# Side-chain substitutions in a nanobody directed at a DUF1398 protein

The target is a DUF1398 family protein from *Parvibaculum* sp., or possibly one domain of it. The site considered here spans helix, strand and loop, and mixes charged, polar and hydrophobic side chains.

Target sequence: MDERLVKSAHGMTFPDAVVRLAEAGVTRYTVDLIRFERTLYGSDDETLQDDVAINSMLEVAPRFSEAGVKAALAAVQAGKIDYAEFLRQIMAAGVASYAVFIKGRKIVYTGRDGDALAEPFPGGK

The binder is a 112-residue nanobody whose starting form has no reliably modelled pose.

Starting sequence: EVQLVESGGGLVQAGGSLRLSCVASGIDFDDILMAWYRQPPGNERDWVATISRYQTKYADSVKGRFTVSRDNAKNTLYLQMNSLEPEDTATYYCWDLRRRIWGQGTLVTVSS

The two are predicted to dock like this:
Amino acid sequence: MDERLVKSAHGMTFPDAVVRLAEAGVTRYTVDLIRFERTLYGSDDETLQDDVAINSMLEVAPRFSEAGVKAALAAVQAGKIDYAEFLRQIMAAGVASYAVFIKGRKIVYTGRDGDALAEPFPGGK
Amino acid sequence: EVQLVESGGGLVQAGGSLRLSCVASGIDFDDILMAWYRQPPGNERDWVATISRYQTKYADSVKGRFTVSRDNAKNTLYLQMNSLEPEDTATYYCWDLRRRIWGQGTLVTVSS
């Protein structure tokens, strides 16, 4: 993985960031919303870790709400909220972690007790 | 026993500098994720900066003027504040994101 290219994805929109991360050799990454950490994986299972803390006062709700996650997705895809607010809303919906599968072109949102919602990349199937 | 204790606040003239300290007792400083926040009088707490094992991020309003550093041997987080303005007047807090604990705060007053 090209660490410089990974760093250059900071601040990009999700579609642009995914392209840049793929160019860096990232095949998937996971975000832990309890620890505010991201682990990125390359094709040879090489790893890189960084953080995603933007507003550190956010807390993950105790119960997972699939409806809450879907509402936040609809709002961010409609341009009604930005990414920082999207993170706040999915955490309020009980998302403790999520995994982005760049090759699989889907995202899996997971609660503390193993509830999960798999969604395709925005604007794609 | 887990505690965060801020110090170094005080009265300073506009354009001046202060260095705040946060002594973090009972915390594994090597695995920290900590932040500085400030609460202006009559307002809510605002994020100032976050420091992790990997990087430091700053709010736009303080970028280039404030610098976060640490001394792991002393379990101390620092906030160097330069080019202070009256709008920087606030009670400053350190916060441990993983344990969700706050310090007691230290007051900074910037006079014109």

All structures and binding outcomes here are computed, and none has been measured. A script chooses the nanobody substitutions, and each mutant is compared with the working design, the best so far. Residues are numbered sequentially along each chain, without an antibody numbering scheme.

## 1. Positions 52 and 98

Changing serine 52 to glycine in CDR2 and arginine 98 to glutamate in CDR3 lowers predicted affinity. The first loosens the backbone and the second reverses a charge, but neither design docks convincingly, so contacts offer no explanation.

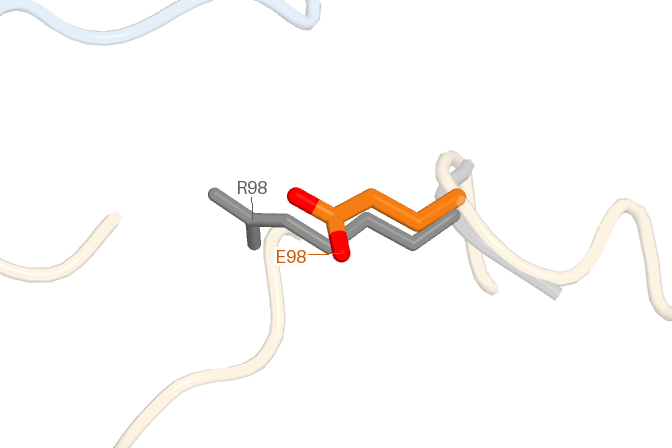
Arginine 98 to glutamate, with the old side chain gray and the new orange; target residues, blue in these close-ups, are too distant to appear. Throughout, dashed lines are the polar contacts of just the one model drawn; the text follows the consensus of the predictions, so the two can differ.

## 2. Positions 52 and 100

With serine 52 to threonine and arginine 100 to glutamine in CDR3, the nanobody is predicted to bind worse. It gains a branched side chain and loses a positive charge, again without a dependable pose to interpret.

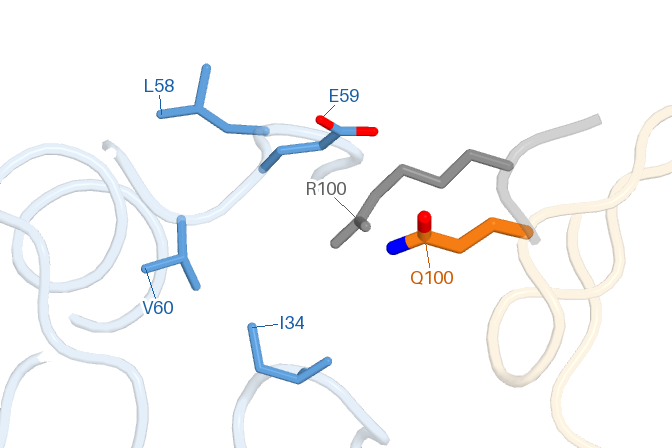
Arginine 100 to glutamine, with target Ile34, Leu58, Glu59 and Val60.

## 3. Positions 52 and 54

Serine 52 to alanine with tyrosine 54 to phenylalanine, both in CDR2, is predicted to bind far better. A defined pose emerges, with Ala52 against target Asp51 and Phe54 among target Glu3, Lys7, Leu48 and Asp50. Each substitution removes a hydroxyl, which may ease burial against leucine and the carbon portions of charged side chains. Their shares cannot be separated, and both enter the working design.

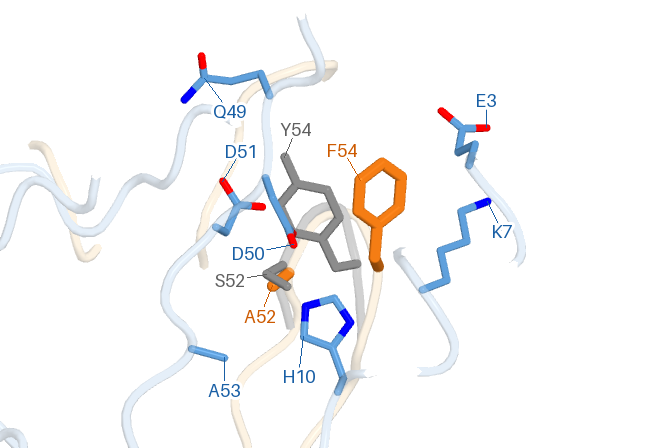
Tyrosine 54 to phenylalanine and serine 52 to alanine, with target residues including Glu3, Lys7, Asp50 and Asp51.

## 4. Positions 50, 97 and 98

Predicted affinity falls sharply with threonine 50 to glutamate in CDR2, plus leucine 97 to tyrosine and arginine 98 to phenylalanine in CDR3. No reliable pose survives. Previously, Thr50 and Leu97 both engage target Ile54, while Arg98 hydrogen-bonds to the backbone of target Arg35 and Phe36 and forms a salt bridge with Asp51. Phenylalanine can replace none of these polar bonds, one plausible cause of the loss.

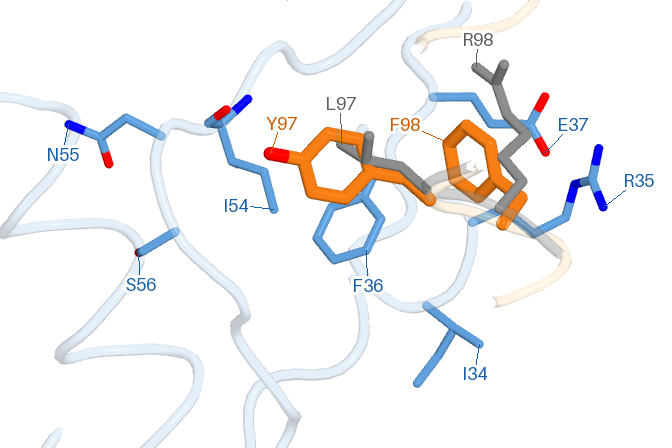
Arginine 98 to phenylalanine and leucine 97 to tyrosine, with target residues including Arg35, Phe36, Glu37 and Ile54.

## 5. Positions 52 and 57

Alanine 52 to valine with lysine 57 to alanine, in CDR2, makes a much poorer predicted binder. The pose changes: binder residue 52 leaves target Asp51 for Phe36 and Ile54, while residue 57 trades its backbone hydrogen bond to target Ala53 for packing on Ile54 and Asn55. Valine may be too bulky for the original fit, although the missing lysine could also matter.

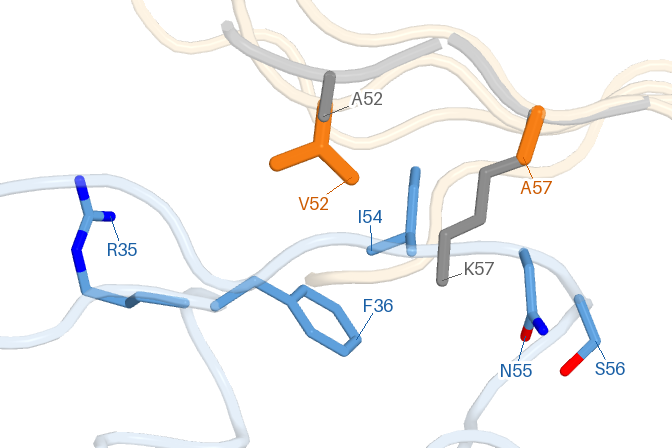
Alanine 52 to valine and lysine 57 to alanine, with target Arg35, Phe36, Ile54, Asn55 and Ser56.

## 6. Positions 33 and 100

The mutant carrying leucine 33 to phenylalanine in CDR1 and arginine 100 to threonine underperforms badly in silico. Its pose is uncertain, whereas the working design rests Leu33 on target Asp51 and bonds Arg100 to the backbone of target Ile34. The ring may crowd the interface, and threonine probably lacks arginine's reach.

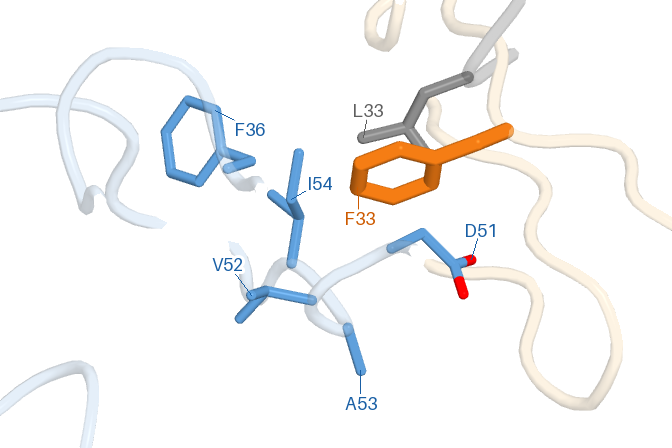
Leucine 33 to phenylalanine, with target Phe36, Asp51, Val52, Ala53 and Ile54.

## 7. Positions 53 and 57

Arginine 53 to isoleucine in CDR2, together with lysine 57 to alanine, is expected to reduce affinity greatly. The model no longer places the nanobody reliably. Arg53 ordinarily forms a salt bridge with target Asp51 and hydrogen-bonds to the Gln49 backbone, which a hydrocarbon side chain cannot do. Lys57's bond to target Ala53 also goes, so the cause is unresolved.

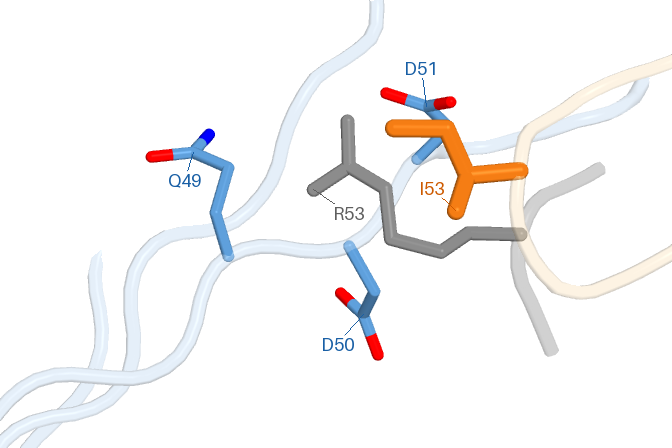
Arginine 53 to isoleucine, with target Gln49, Asp50 and Asp51.

## 8. Positions 57 and 95

Lysine 57 to tyrosine with tryptophan 95 to tyrosine in CDR3 is predicted to bind far worse. Tyr57 still touches target Ala53 and adds a hydrogen bond to His10, but Tyr95 only grazes target Met57, which tryptophan's broader ring covers. Binder Phe54 also loses target Glu3 and Leu48. The poorer packing apparently outweighs the gains, including a salt bridge from Arg53 to target Glu37.

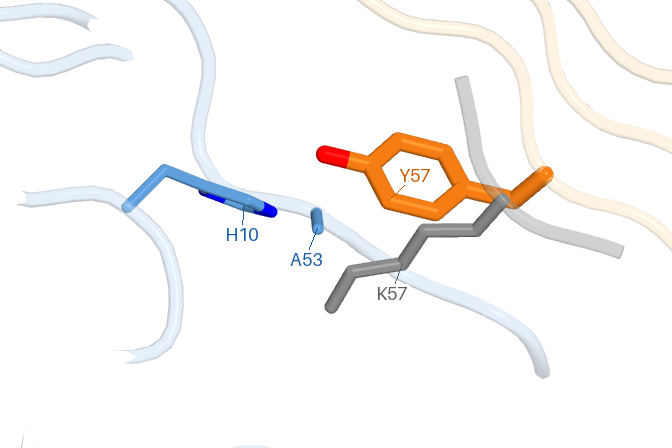
Lysine 57 to tyrosine, with target His10 and Ala53.

## 9. Positions 50 and 100

Combining threonine 50 to phenylalanine with arginine 100 to histidine causes a large drop in predicted affinity. The defined pose is lost, and with it the hydrogen bonds from Thr50 and Arg100 to the backbones of target Ile54 and Ile34, respectively. Like glutamate earlier, phenylalanine may be too large for position 50, though neither is tested alone.

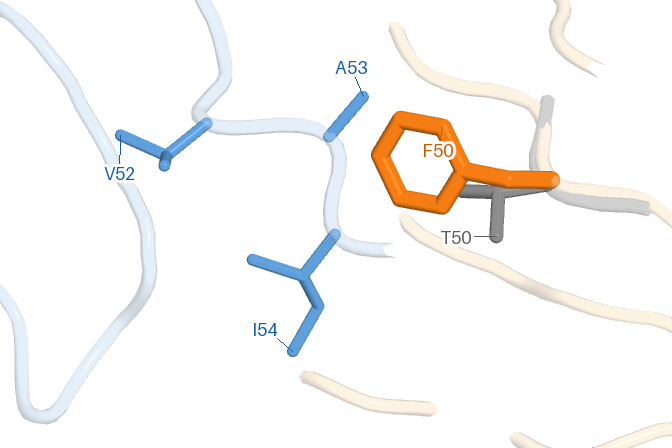
Threonine 50 to phenylalanine, with target Val52, Ala53 and Ile54.

## 10. Positions 32 and 97

Predicted affinity rises with isoleucine 32 to alanine in CDR1 and leucine 97 to glutamine. Residue 32 gives up only a glancing contact with target Asp51, while Gln97 keeps leucine's packing on target Ile54 and extends to Phe36. Binder Asp31 gains a salt bridge to target Arg35, Gln55 bonds to target His10, and Arg100 moves from target Ile34 to Glu59. The benefit may come from this wider adjustment, and both substitutions are carried forward.

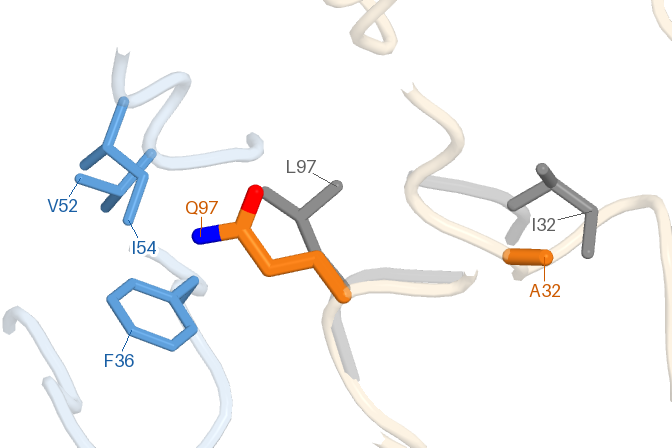
Leucine 97 to glutamine and isoleucine 32 to alanine, with target Phe36, Val52 and Ile54.

## 11. Positions 32, 52 and 55

Alanine 32 to threonine, alanine 52 to serine and glutamine 55 to glutamate in CDR2 yield a far poorer predicted binder. Residue 32 stays clear of the target, Ser52 still meets target Asp51, and Glu55 keeps the bond to target His10 but leaves Ala53. Binder Trp95 loses target Met57. Restoring a hydroxyl at 52 may be costly, but these modest contact changes hardly explain so large a decline.

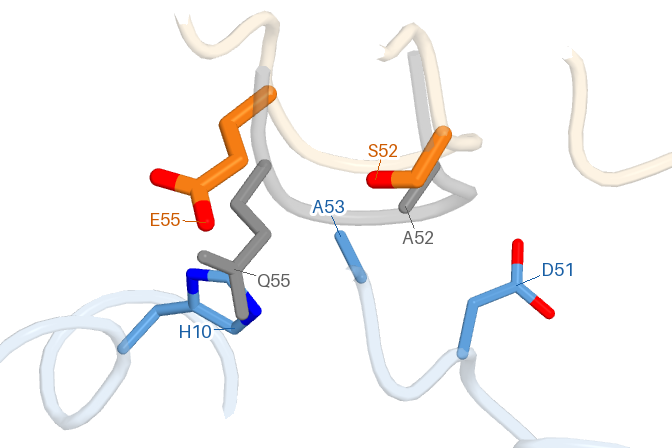
Glutamine 55 to glutamate and alanine 52 to serine, with target His10, Asp51 and Ala53.

## 12. Positions 29, 55 and 57

A mutant with phenylalanine 29 to leucine in CDR1, glutamine 55 to glutamate and lysine 57 to glutamine outperforms the working design in silico. Residue 29 makes no lasting target contact in either form, and residue 55 now touches target His10 without a hydrogen bond. Residue 57 exchanges packing on target Ala53 for a hydrogen bond to Asn55, a natural pairing of amides.

Binder Thr50 also bonds to target Asn55, Gln97 bonds to the target's Ser56 backbone, and Leu33 reaches target Phe36. This network may more than repay the losses, which include binder Asp31's salt bridge. All three substitutions join the working design.

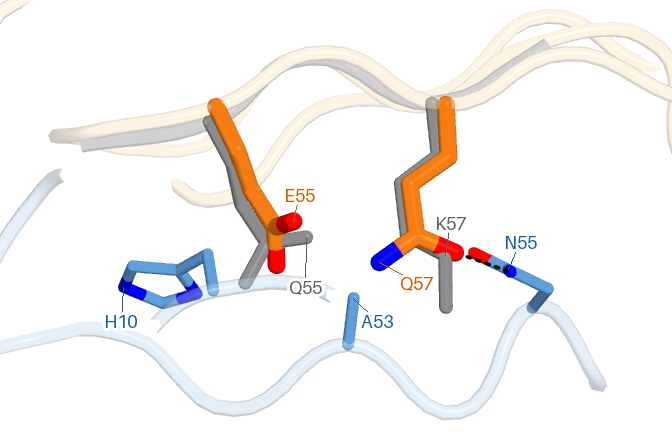
Glutamine 55 to glutamate and lysine 57 to glutamine, with target His10, Ala53 and Asn55.

## 13. Positions 53 and 54

Arginine 53 to glycine with phenylalanine 54 to leucine is expected to reduce affinity. Glycine forfeits the bonds to target Gln49 and Asp51, and leucine holds none of the ring's contacts with target Glu3, Lys7, His10, Leu48 and Asp50. Shrinking both neighbours seems to release this part of CDR2.

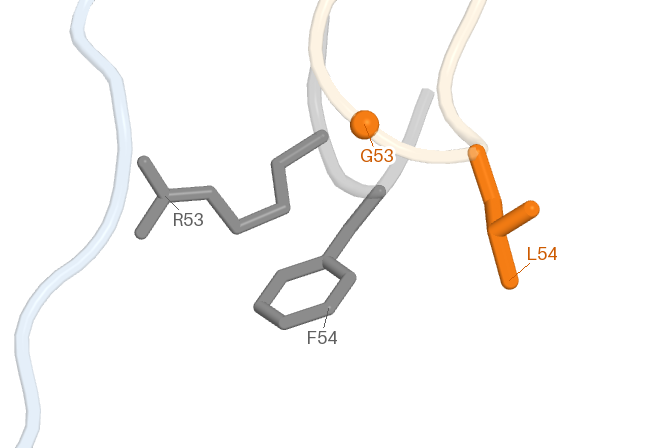
Phenylalanine 54 to leucine and arginine 53 to glycine, with no target residue near enough to draw.

## 14. Positions 53 and 57

With arginine 53 to threonine and glutamine 57 to aspartate, predicted affinity falls. Thr53 hydrogen-bonds to target Asp51 but loses the salt bridge and the Gln49 contacts, while Asp57 keeps the bond to target Asn55. Packing by binder Phe54 and Trp95 also diminishes. A short polar residue appears an incomplete replacement for arginine, and added negative charge may not suit this acidic surface.

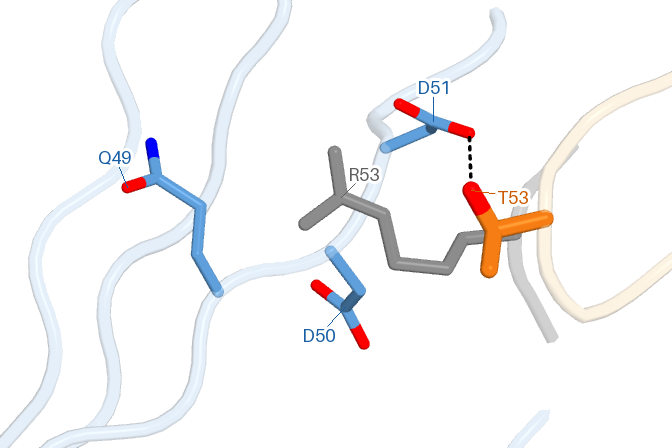
Arginine 53 to threonine, with target Gln49, Asp50 and Asp51.

## 15. Positions 30 and 32

Aspartate 30 to serine and alanine 32 to serine, both in CDR1, leave predicted affinity essentially unchanged. Neither position steadily touches the target before or after, which probably explains the tolerance. The working design is retained.

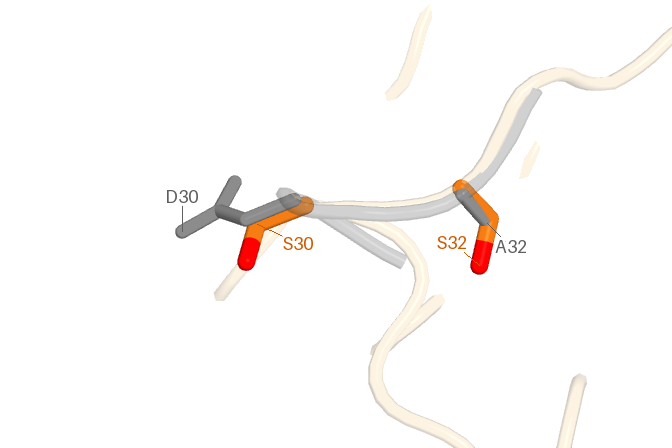
Alanine 32 to serine and aspartate 30 to serine, with no target residue within drawing range.

## 16. Positions 32, 33 and 100

The combination of alanine 32 to isoleucine, leucine 33 to asparagine and arginine 100 to lysine is predicted to bind much worse. Ile32 merely brushes target Asp51, and Asn33 replaces packing on target Phe36 with hydrogen bonds to the Phe36 and Val52 backbones. Lys100 loses arginine's salt bridge to target Glu59 and its bond to the Met57 backbone. The bonds from binder Thr50, Gln57 and Gln97 to target Asn55 and Ser56 disappear too, suggesting a shift that the new bonds cannot offset.

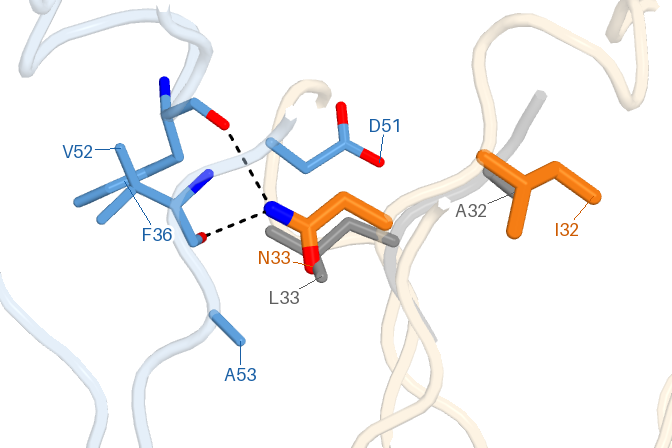
Leucine 33 to asparagine and alanine 32 to isoleucine, with target Phe36, Asp51, Val52 and Ala53.

## 17. Positions 29 and 57

Leucine 29 to phenylalanine with glutamine 57 to glutamate underperforms in silico. Residue 29 remains off the interface, and Glu57 preserves the bond to target Asn55. However, binder Leu33, Trp95 and Gln97 lose contacts with target Phe36, Met57 and Ser56, respectively. As with aspartate, an acid at 57 may be unfavorable, or residue 29 may act through loop shape.

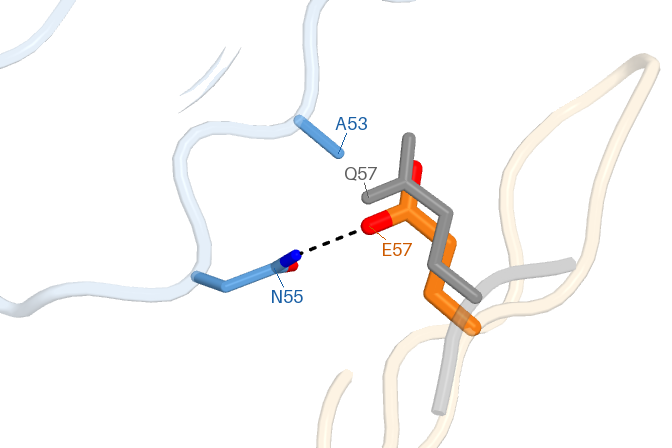
Glutamine 57 to glutamate, with target Ala53 and Asn55.

## 18. Positions 54 and 100

Phenylalanine 54 to leucine with arginine 100 to lysine gives a poorer predicted binder. Leu54 retains target Glu3, Lys7 and Asp50 but misses His10 and Leu48. Lys100 keeps the salt bridge to target Glu59 without the bond to the Met57 backbone. Preserving hydrophobicity and charge seems insufficient without the ring's breadth and arginine's additional hydrogen-bond donors.

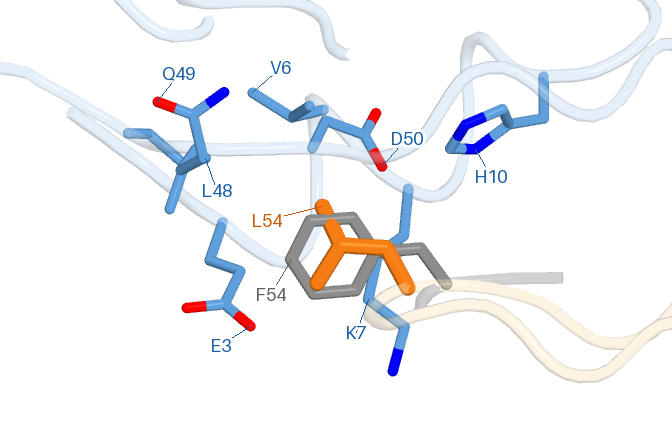
Phenylalanine 54 to leucine, with target residues including Glu3, Lys7, His10, Leu48 and Asp50.

## The resulting design and what the target favors

Mutant 12 is the best design overall, with a confidently modelled interface and far higher predicted affinity than the start. Its substituted residues are Leu29, Ala32, Ala52, Phe54, Glu55, Gln57 and Gln97.

Final sequence: EVQLVESGGGLVQAGGSLRLSCVASGIDLDDALMAWYRQPPGNERDWVATIARFETQYADSVKGRFTVSRDNAKNTLYLQMNSLEPEDTATYYCWDQRRRIWGQGTLVTVSS

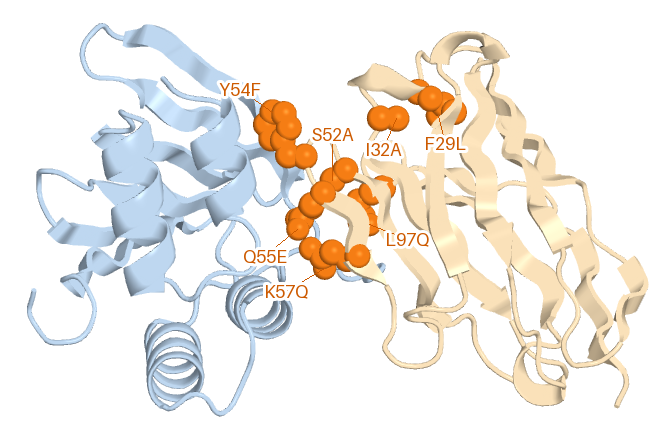
The final complex, with the target pale blue, the binder pale orange and side chains that differ from the start as orange spheres.

Because substitutions always come in groups, individual preferences are inferences. In CDR2, the predictions favor a small nonpolar residue at 52 against target Asp51, arginine at 53 for target Gln49 and Asp51, and phenylalanine at 54 between the target's helix and strand. Neutral polar Thr50 and Gln57 suit target Asn55.

In CDR3, they favor tryptophan at 95 over target Met57, glutamine at 97 beside target Phe36 and Ser56, and arginines at 98 and 100. These arginines bond to target backbone while pairing with its acids, Glu37 and Asp51 for the first and Glu59 for the second. Binder Leu33 packs on target Phe36 and Asp51, and framework Tyr37, Trp47 and Trp102 support the target's Asn55 to Met57 loop. Binder positions 30 and 32 tolerate serine.

The predictions argue against bulk at binder positions 33, 50 and 52, smaller side chains at 54 and 95, acids at 57, and replacement of the arginines at 53, 98 and 100.